# A minibinder against L-2-amino-thiazoline-4-carboxylic acid hydrolase

The binder covers a mostly helical surface of bacterial L-2-amino-thiazoline-4-carboxylic acid hydrolase, where tryptophan and isoleucine side chains lie among lysines, acidic residues and small polar groups. All structures and outcomes here are computed rather than measured, so real binding may differ.

Target sequence: MNEEELASRHIWVPKVRAAVKDRALWLLYLYRSFSEILPAQEVEARMRAAIRQFGARKGRNDAAGFNADKWADNHRNKGSADVFDSNQVRGTGHYEQQMQICPLVDLWREEGCSAVEVSLLCDIAMEGDRGRAEYHGLKMELPATLADGASCCRLIVTDPTA

Starting binder, 63 residues: SKSLIEKVLDYLLDSFLQDLAEDFVAEIKKKGHSESSIRAIVEDLIEKNKGTSVAKELEKILQ

The two are predicted to dock like this:
């Protein structure tokens, strides 16, 4: 990474992380606000459906033939790999991103959310990636998360079998 | 004292234009991080958004 690239990155990464934190704060406040008047299970279900729809919308804007390899390229090229401090492991029809920082989890912990609340909000937020994967017929797994105490979030994307 | 990249990102992110902010970052990573490259990318964004308030605000940022 050259000096111009490093200087540029030092400006845009923190700003994008702050915007991701704002999204996390909206999610928290919406969750808590509706939980005051609706059963928690209903609030969770409705939020998951809404965020899954958001994910499908991102899927509609993805390049034709979007797959695990293009997911990996997008994560790097759109700057998300820098924002989440991600390691990428790529194979044939298979991709794993290992996110060492999650601004969403960081925001919820800064707000004093309980471990149970952080775990729930993280899984709700991942409905976006689930909806994007579903739109393209890709398999997605999330076997470990920072929210649940792992050292990174492991998001695995697998192309459909022929 | 704000750089061009900082002014553009402040505008886009404060305006909830996250998709455009991601596209801006993607173009920087693709085309280069120099001041001249970033200026060219902003000029391209202005043209692509011609006739909108986004283009008008980006023009103000370029002066």
């Amino acid at each position: 990474m050259n000096e111009e690239e490093l200087a540029s990155r030092h400006i845009w990464v923190p700003k994008v992380r702050a915007a991701v934190k704002d999204r996390a704060l909206w999610l928290l406040y919406l969750y808590r606000s509706f939980s005051e008047i609706l059963p928690a299970q209903e609030v969770e279900a409705r939020m998951r459906a809404a965020i899954r729809q958001f994910g499908a919308r991102k899927g509609r804007n993805d390049a034709a033939g979007f797959n695990a390899d293009k997911w990996a390229d997008n994560h790097r090229n759109k700057g998300s790999a820098d924002v989440f401090d991600s390691n990428q492991v790529r194979g044939t029809g298979h991709y794993e991103q290992q996110m060492q920082i999650c601004p969403l989890v960081d925001l919820w912990r800064e707000e004093g959310c309980s471990a149970v609340e952080v775990s729930l909000l993280c899984d709700i937020a991942m409905e976006g990636d689930r909806g994007r994967a579903e739109y393209h017929g890709l398999k997605m797994e999330l076997p470990a998360t920072l929210a649940d105490g792992a050292s990174c979030c492991r998001l695995i994307v697998t192309d459909p079998t022929a | 004292s704000k750089s061009l990249i900082e002014k553009v990102l402040d505008y886009l992110l404060d305006s909830f234009l996250q998709d455009l902010a991601e596209d801006f970052v993607a173009e920087i990573k693709k085309k280069g991080h120099s001041e001249s490259s970033i200026r060219a990318i902003v000029e391209d964004l202005i043209e692509k958004n011609k006739g909108t308030s986004v283009a008008k605000e980006l023009e103000k940022i370029l002066q």

At the start, I5 and L9 on the binder's first helix lie against target W12, while binder E6 and D10 form salt bridges with target K15. On the second helix, V25 also meets target W12, D23 pairs with target K78, and K29 pairs with target D82. From the binder's loops, F16 reaches target W26 and H33 hydrogen-bonds to target S8.

Each design makes one swap in the reference, meaning the best binder so far. Swaps always name binder positions.

Design 1. S34Y, in a binder loop, gives a poorer predicted binder than the starting reference. The serine only grazes target E4, whereas the tyrosine rests against it and forms a hydrogen bond. Next door, binder H33 gains a hydrogen bond to the E4 backbone but loses its bond to target S8 and its contact with target E5. The salt bridge from binder E6 to target K15 also disappears. Accommodating the ring seems to cost more than its new contacts return.

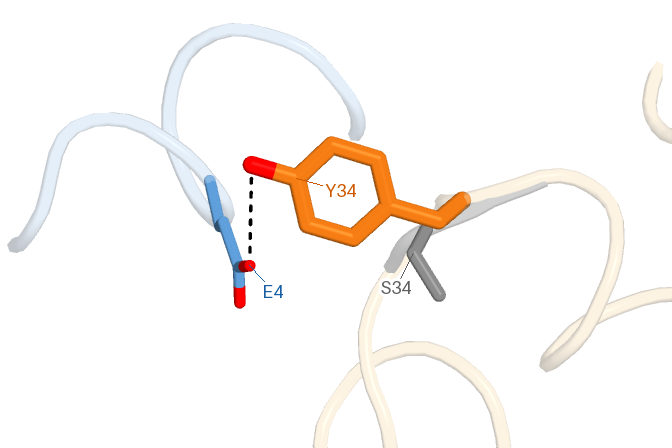
The S34Y swap beside target E4, with the old side chain in gray, the new one in orange and the target residue in blue. Each close-up shows one of several predicted models, with close polar atoms joined by dashes; a bond that most other predictions lack is treated as absent in the text.

Design 2. E6D shortens an acidic side chain on the first helix and is inferior by the score. The glutamate lies along target I11 and K15 and pairs with the lysine's charge. With aspartate, the prediction yields no reliable binding arrangement. Since the charge is unchanged, the loss may come from shorter reach or from aspartate's weaker preference for helices.

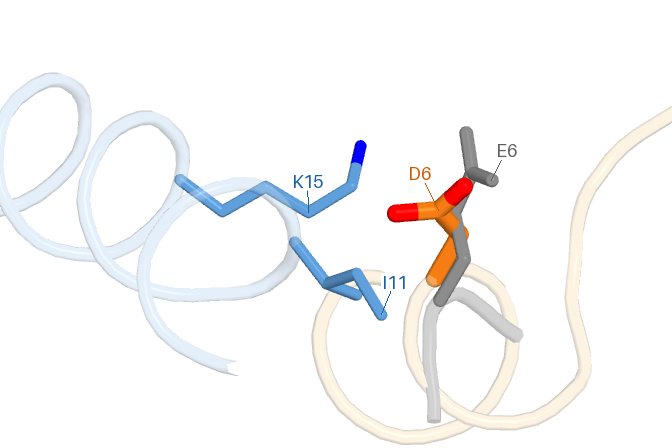
E6D shown with target I11 and K15.

Design 3. With K29H on the second helix, the design is a far poorer predicted binder. The lysine touches target N77 and G79 and forms a salt bridge with D82, while the histidine variant cannot be placed with confidence. Histidine is shorter and mostly uncharged at neutral pH, which probably makes it a poor partner for the target's aspartate.

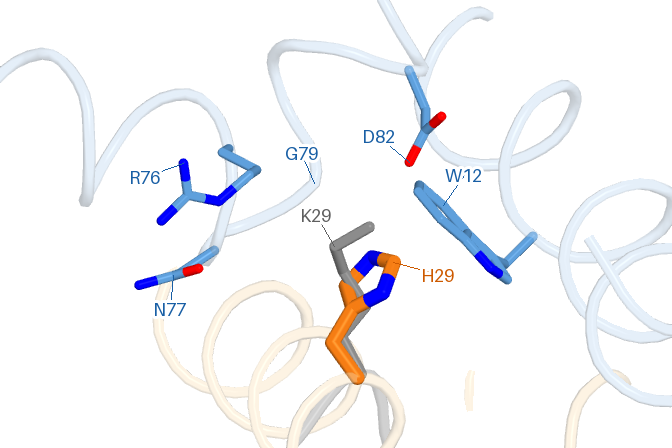
K29H among target W12, R76, N77, G79 and D82.

Design 4. L9E puts a charge on the first helix, and the result is far inferior by the score. The leucine sits against target W12 and K15, and no dependable pose emerges for its replacement. Although a nearby lysine might seem to invite an acid, this position probably needs nonpolar surface to cover the tryptophan ring and the lysine's hydrocarbon stem.

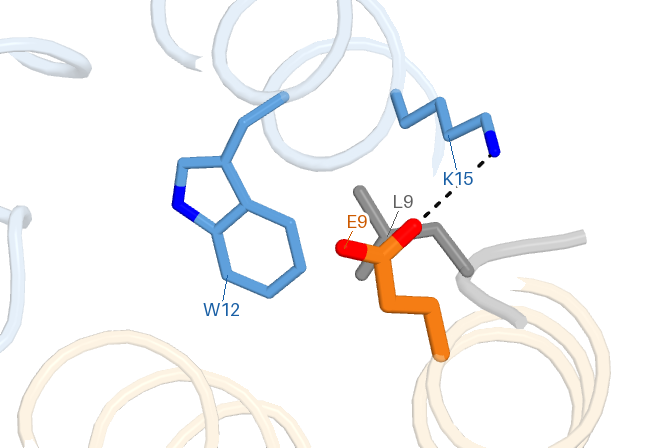
L9E next to target W12 and K15.

Design 5. The first-helix swap E6L makes a much poorer predicted binder. Leucine could in principle cover target I11 as the glutamate does, but it cannot reproduce the salt bridge to target K15. The modelled complex is too uncertain to show its actual contacts. Removing the charge costs more than shortening the side chain did, suggesting that a polar or acidic tip matters here.

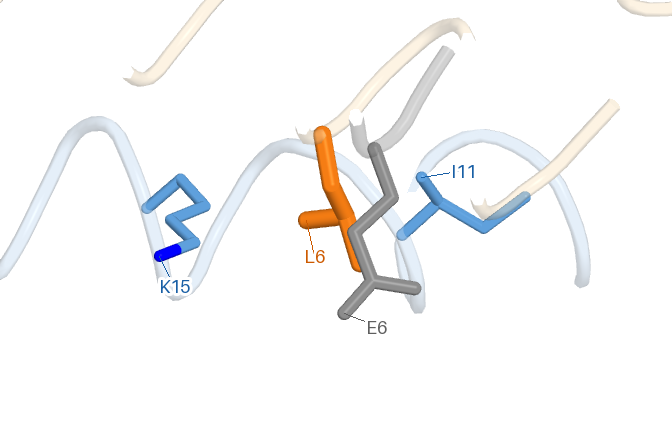
E6L alongside target I11 and K15.

Design 6. S34K, in the loop, comes out about level with the reference by the score and is not kept. The lysine makes fuller contact with target E4 than the serine does, though without forming a salt bridge. Elsewhere, binder I5 loses touch with target I11. As with tyrosine at this position, more contact with E4 brings no overall benefit.

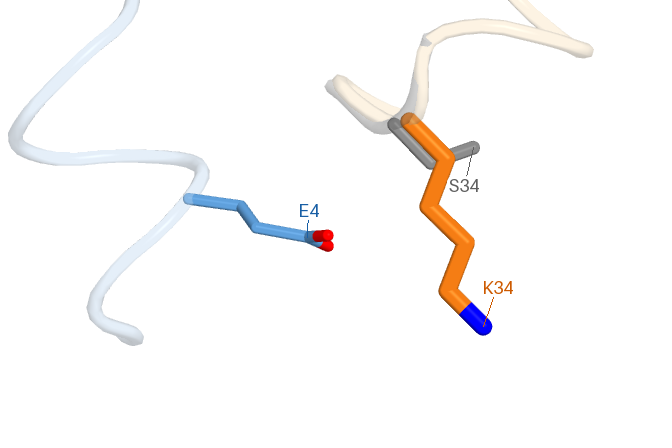
S34K close to target E4.

Design 7. E6Q replaces the first-helix acid with its amide and is inferior by the score. Glutamine has about the reach that glutamate uses to meet target I11 and K15, but it has no charge, and its pose remains uncertain. Taken together, the aspartate, leucine and glutamine results suggest that both length and negative charge count at binder position 6.

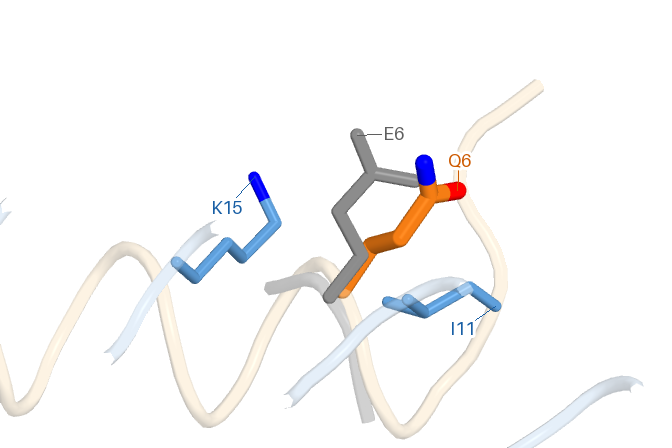
E6Q with target residues I11 and K15.

Design 8. A much poorer predicted binder results from A26I on the second helix. The small alanine rests against target K78, whereas the isoleucine variant has no trustworthy placement. Isoleucine branches right next to the backbone, so it may crowd a spot where the two proteins approach closely, although there are no contacts to confirm this.

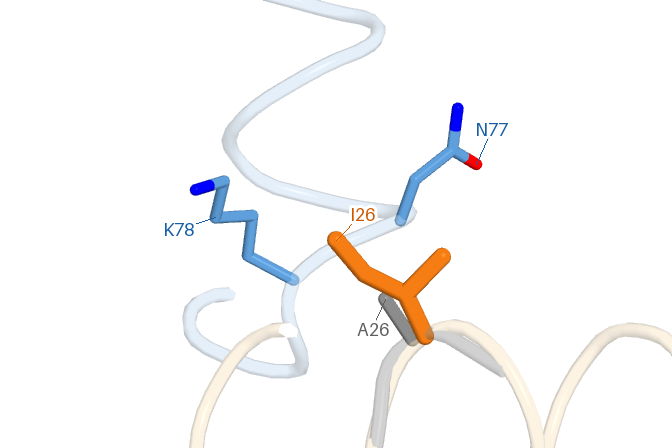
A26I near target N77 and K78.

Design 9. I5L, early in the first helix, is superior by the score and becomes the reference. The isoleucine contacts target I11 and W12, while the leucine keeps I11 and meets S8 in place of W12. These side chains have the same size and are both nonpolar, so the gain plausibly comes from shape, or from leucine's greater ease in a helix.

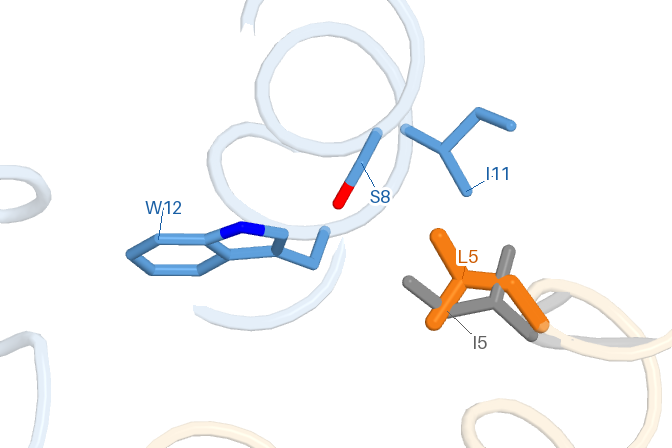
I5L against target S8, I11 and W12.

Design 10. L5E changes the newly adopted leucine and is far inferior to the reference by the score. The glutamate stays against target S8 and adds a hydrogen bond to it, but gives up the contact with target I11. That bond apparently cannot repay the loss of nonpolar packing and the cost of bringing a charge near a hydrophobic patch.

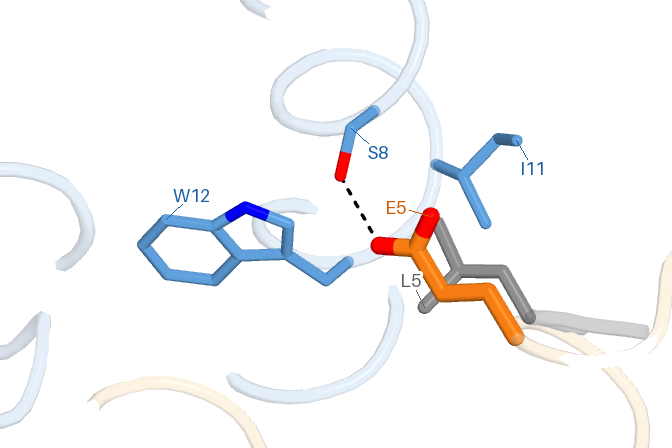
L5E beside target S8, I11 and W12.

Design 11. K29H, now made in the reference carrying L5, again gives a far poorer predicted binder. This time the contacts on the second helix can be compared directly. Both lysine and histidine touch target N77, but only lysine forms the salt bridge to target D82. This strengthens the inference that the charge pair is an important part of what binder K29 supplies.

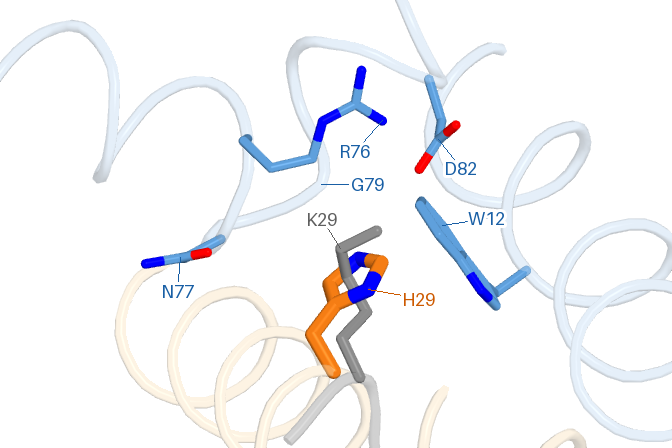
K29H shown with target W12, R76, N77, G79 and D82.

Design 12. A26M on the second helix leaves the score essentially unchanged, so the alanine stays. Methionine retains the contact with target K78 and extends to target N77. Size alone is therefore unlikely to explain the earlier isoleucine result, though that swap was made before I5L. A flexible, unbranched chain may find room where a branch near the backbone cannot.

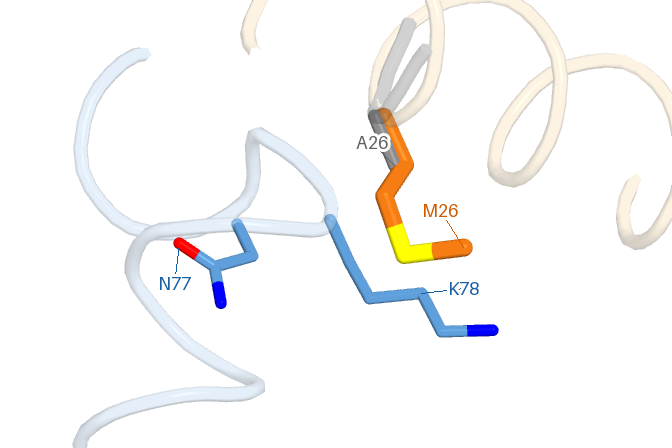
A26M next to target N77 and K78.

Design 13. By the score, the loop swap H33F is inferior to the reference. Phenylalanine lies against target E4, E5 and S8, just as histidine does, but its ring cannot make the hydrogen bond to S8. The missing bond is the likely cause, and a wholly nonpolar ring may also be less suited to this polar, acidic patch.

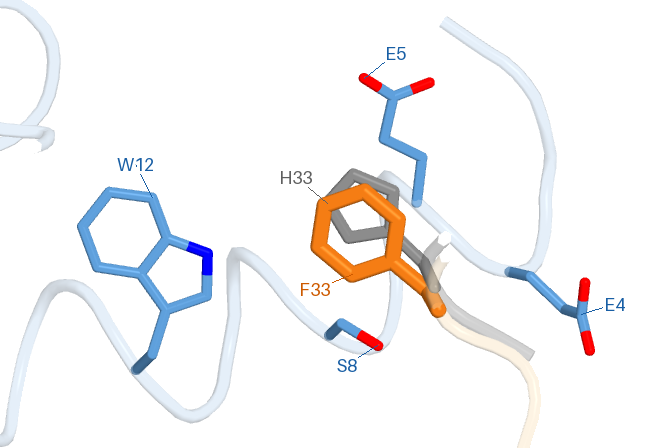
H33F among target E4, E5, S8 and W12.

Design 14. Q18M, near the start of the second helix, yields a better predicted binder and is carried forward with L5. The glutamine has no consistent contact with the target, whereas the methionine settles against target A19. A nonpolar chain of similar length probably suits the alanine's methyl group better than an amide does, extending the hydrophobic interface.

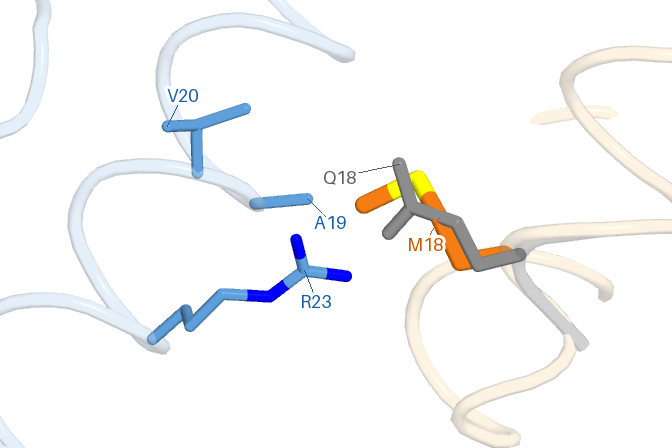
Q18M with target A19, V20 and R23.

Design 15. Placing an aromatic ring on the first helix with L5Y makes the design far inferior by the score. Tyrosine keeps the leucine's contacts with target S8 and I11, reaches W12 and hydrogen-bonds to S8. Binder E22 also comes against target K78. These added contacts do not explain the drop. One possibility is that the large, polar-tipped ring fits badly where a compact aliphatic chain sits comfortably.

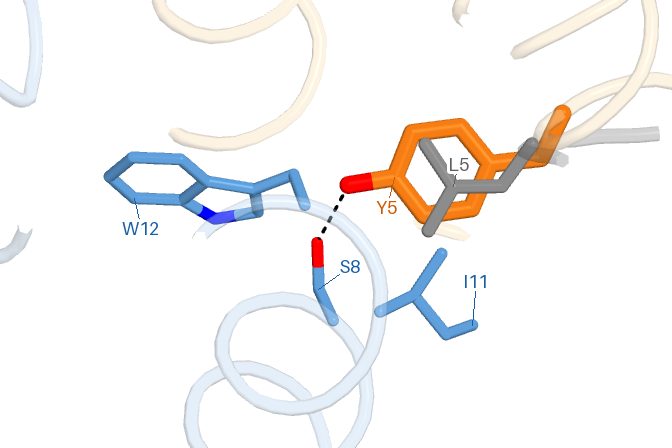
L5Y alongside target S8, I11 and W12.

Design 16. V25I adds one carbon on the second helix, and this better predicted binder becomes the reference. Both valine and isoleucine lie against target W12. After the swap, binder K29 also touches W12 and binder E22 meets target K78. The larger side chain may fill the space beside the tryptophan more completely and help the neighboring helix turns settle onto the target.

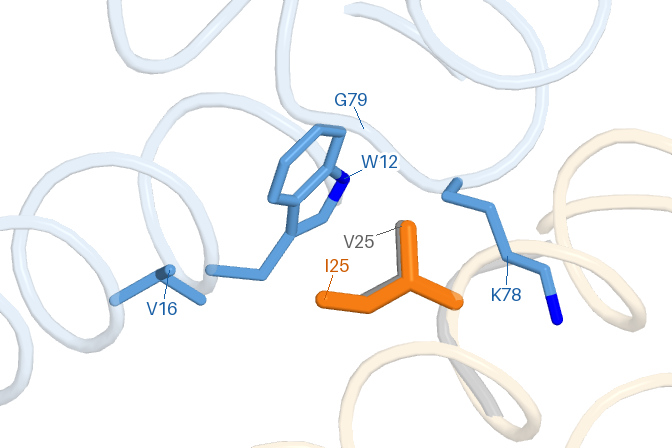
V25I near target W12, V16, K78 and G79.

The best design overall is design 16, which carries I5L, Q18M and V25I. It is far superior to the starting binder by the score, and its interface is predicted with confidence.

Final binder: SKSLLEKVLDYLLDSFLMDLAEDFIAEIKKKGHSESSIRAIVEDLIEKNKGTSVAKELEKILQ

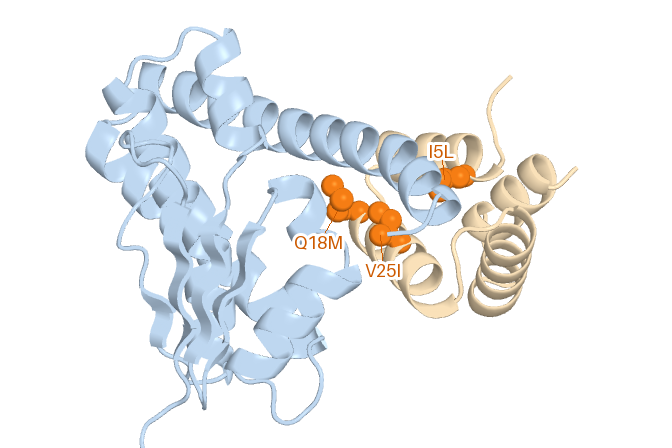
The whole final complex, with the target in pale blue, the binder in pale orange and the side chains changed by I5L, Q18M and V25I as orange spheres.

Against this target, the predictions favor moderately sized nonpolar side chains along the helix that carries target I11, W12 and A19. Binder L5 covers target S8 and I11, binder L9 and I25 meet W12, and binder M18 reaches A19. Binder L13, against target K15, V16 and A19, and binder F16, against target W26, continue this surface, although no swap tests them.

Around that core, the predictions favor particular polar partners: lysine at binder position 29 for target D82, and histidine at 33 for the hydrogen bond to target S8. Glutamate is the preferred residue of those tried at binder position 6. In the final model it lies against target I11 and K15 without its original salt bridge, so that bridge may not be its whole contribution. Binder D10 and D23 keep their salt bridges to target K15 and K78, respectively, but are untested. Alanine is sufficient at binder position 26, where methionine is tolerated, and neither replacement improves on serine at 34.

The predictions disfavor glutamate at binder positions 5 and 9, tyrosine at 5 and 34, and isoleucine's branched chain at 26. They also disfavor giving up the charge at 29 or the hydrogen-bonding ring at 33. Extra contacts alone are a poor guide here, since the favored swaps all bring in a nonpolar side chain close in size to the one it replaces.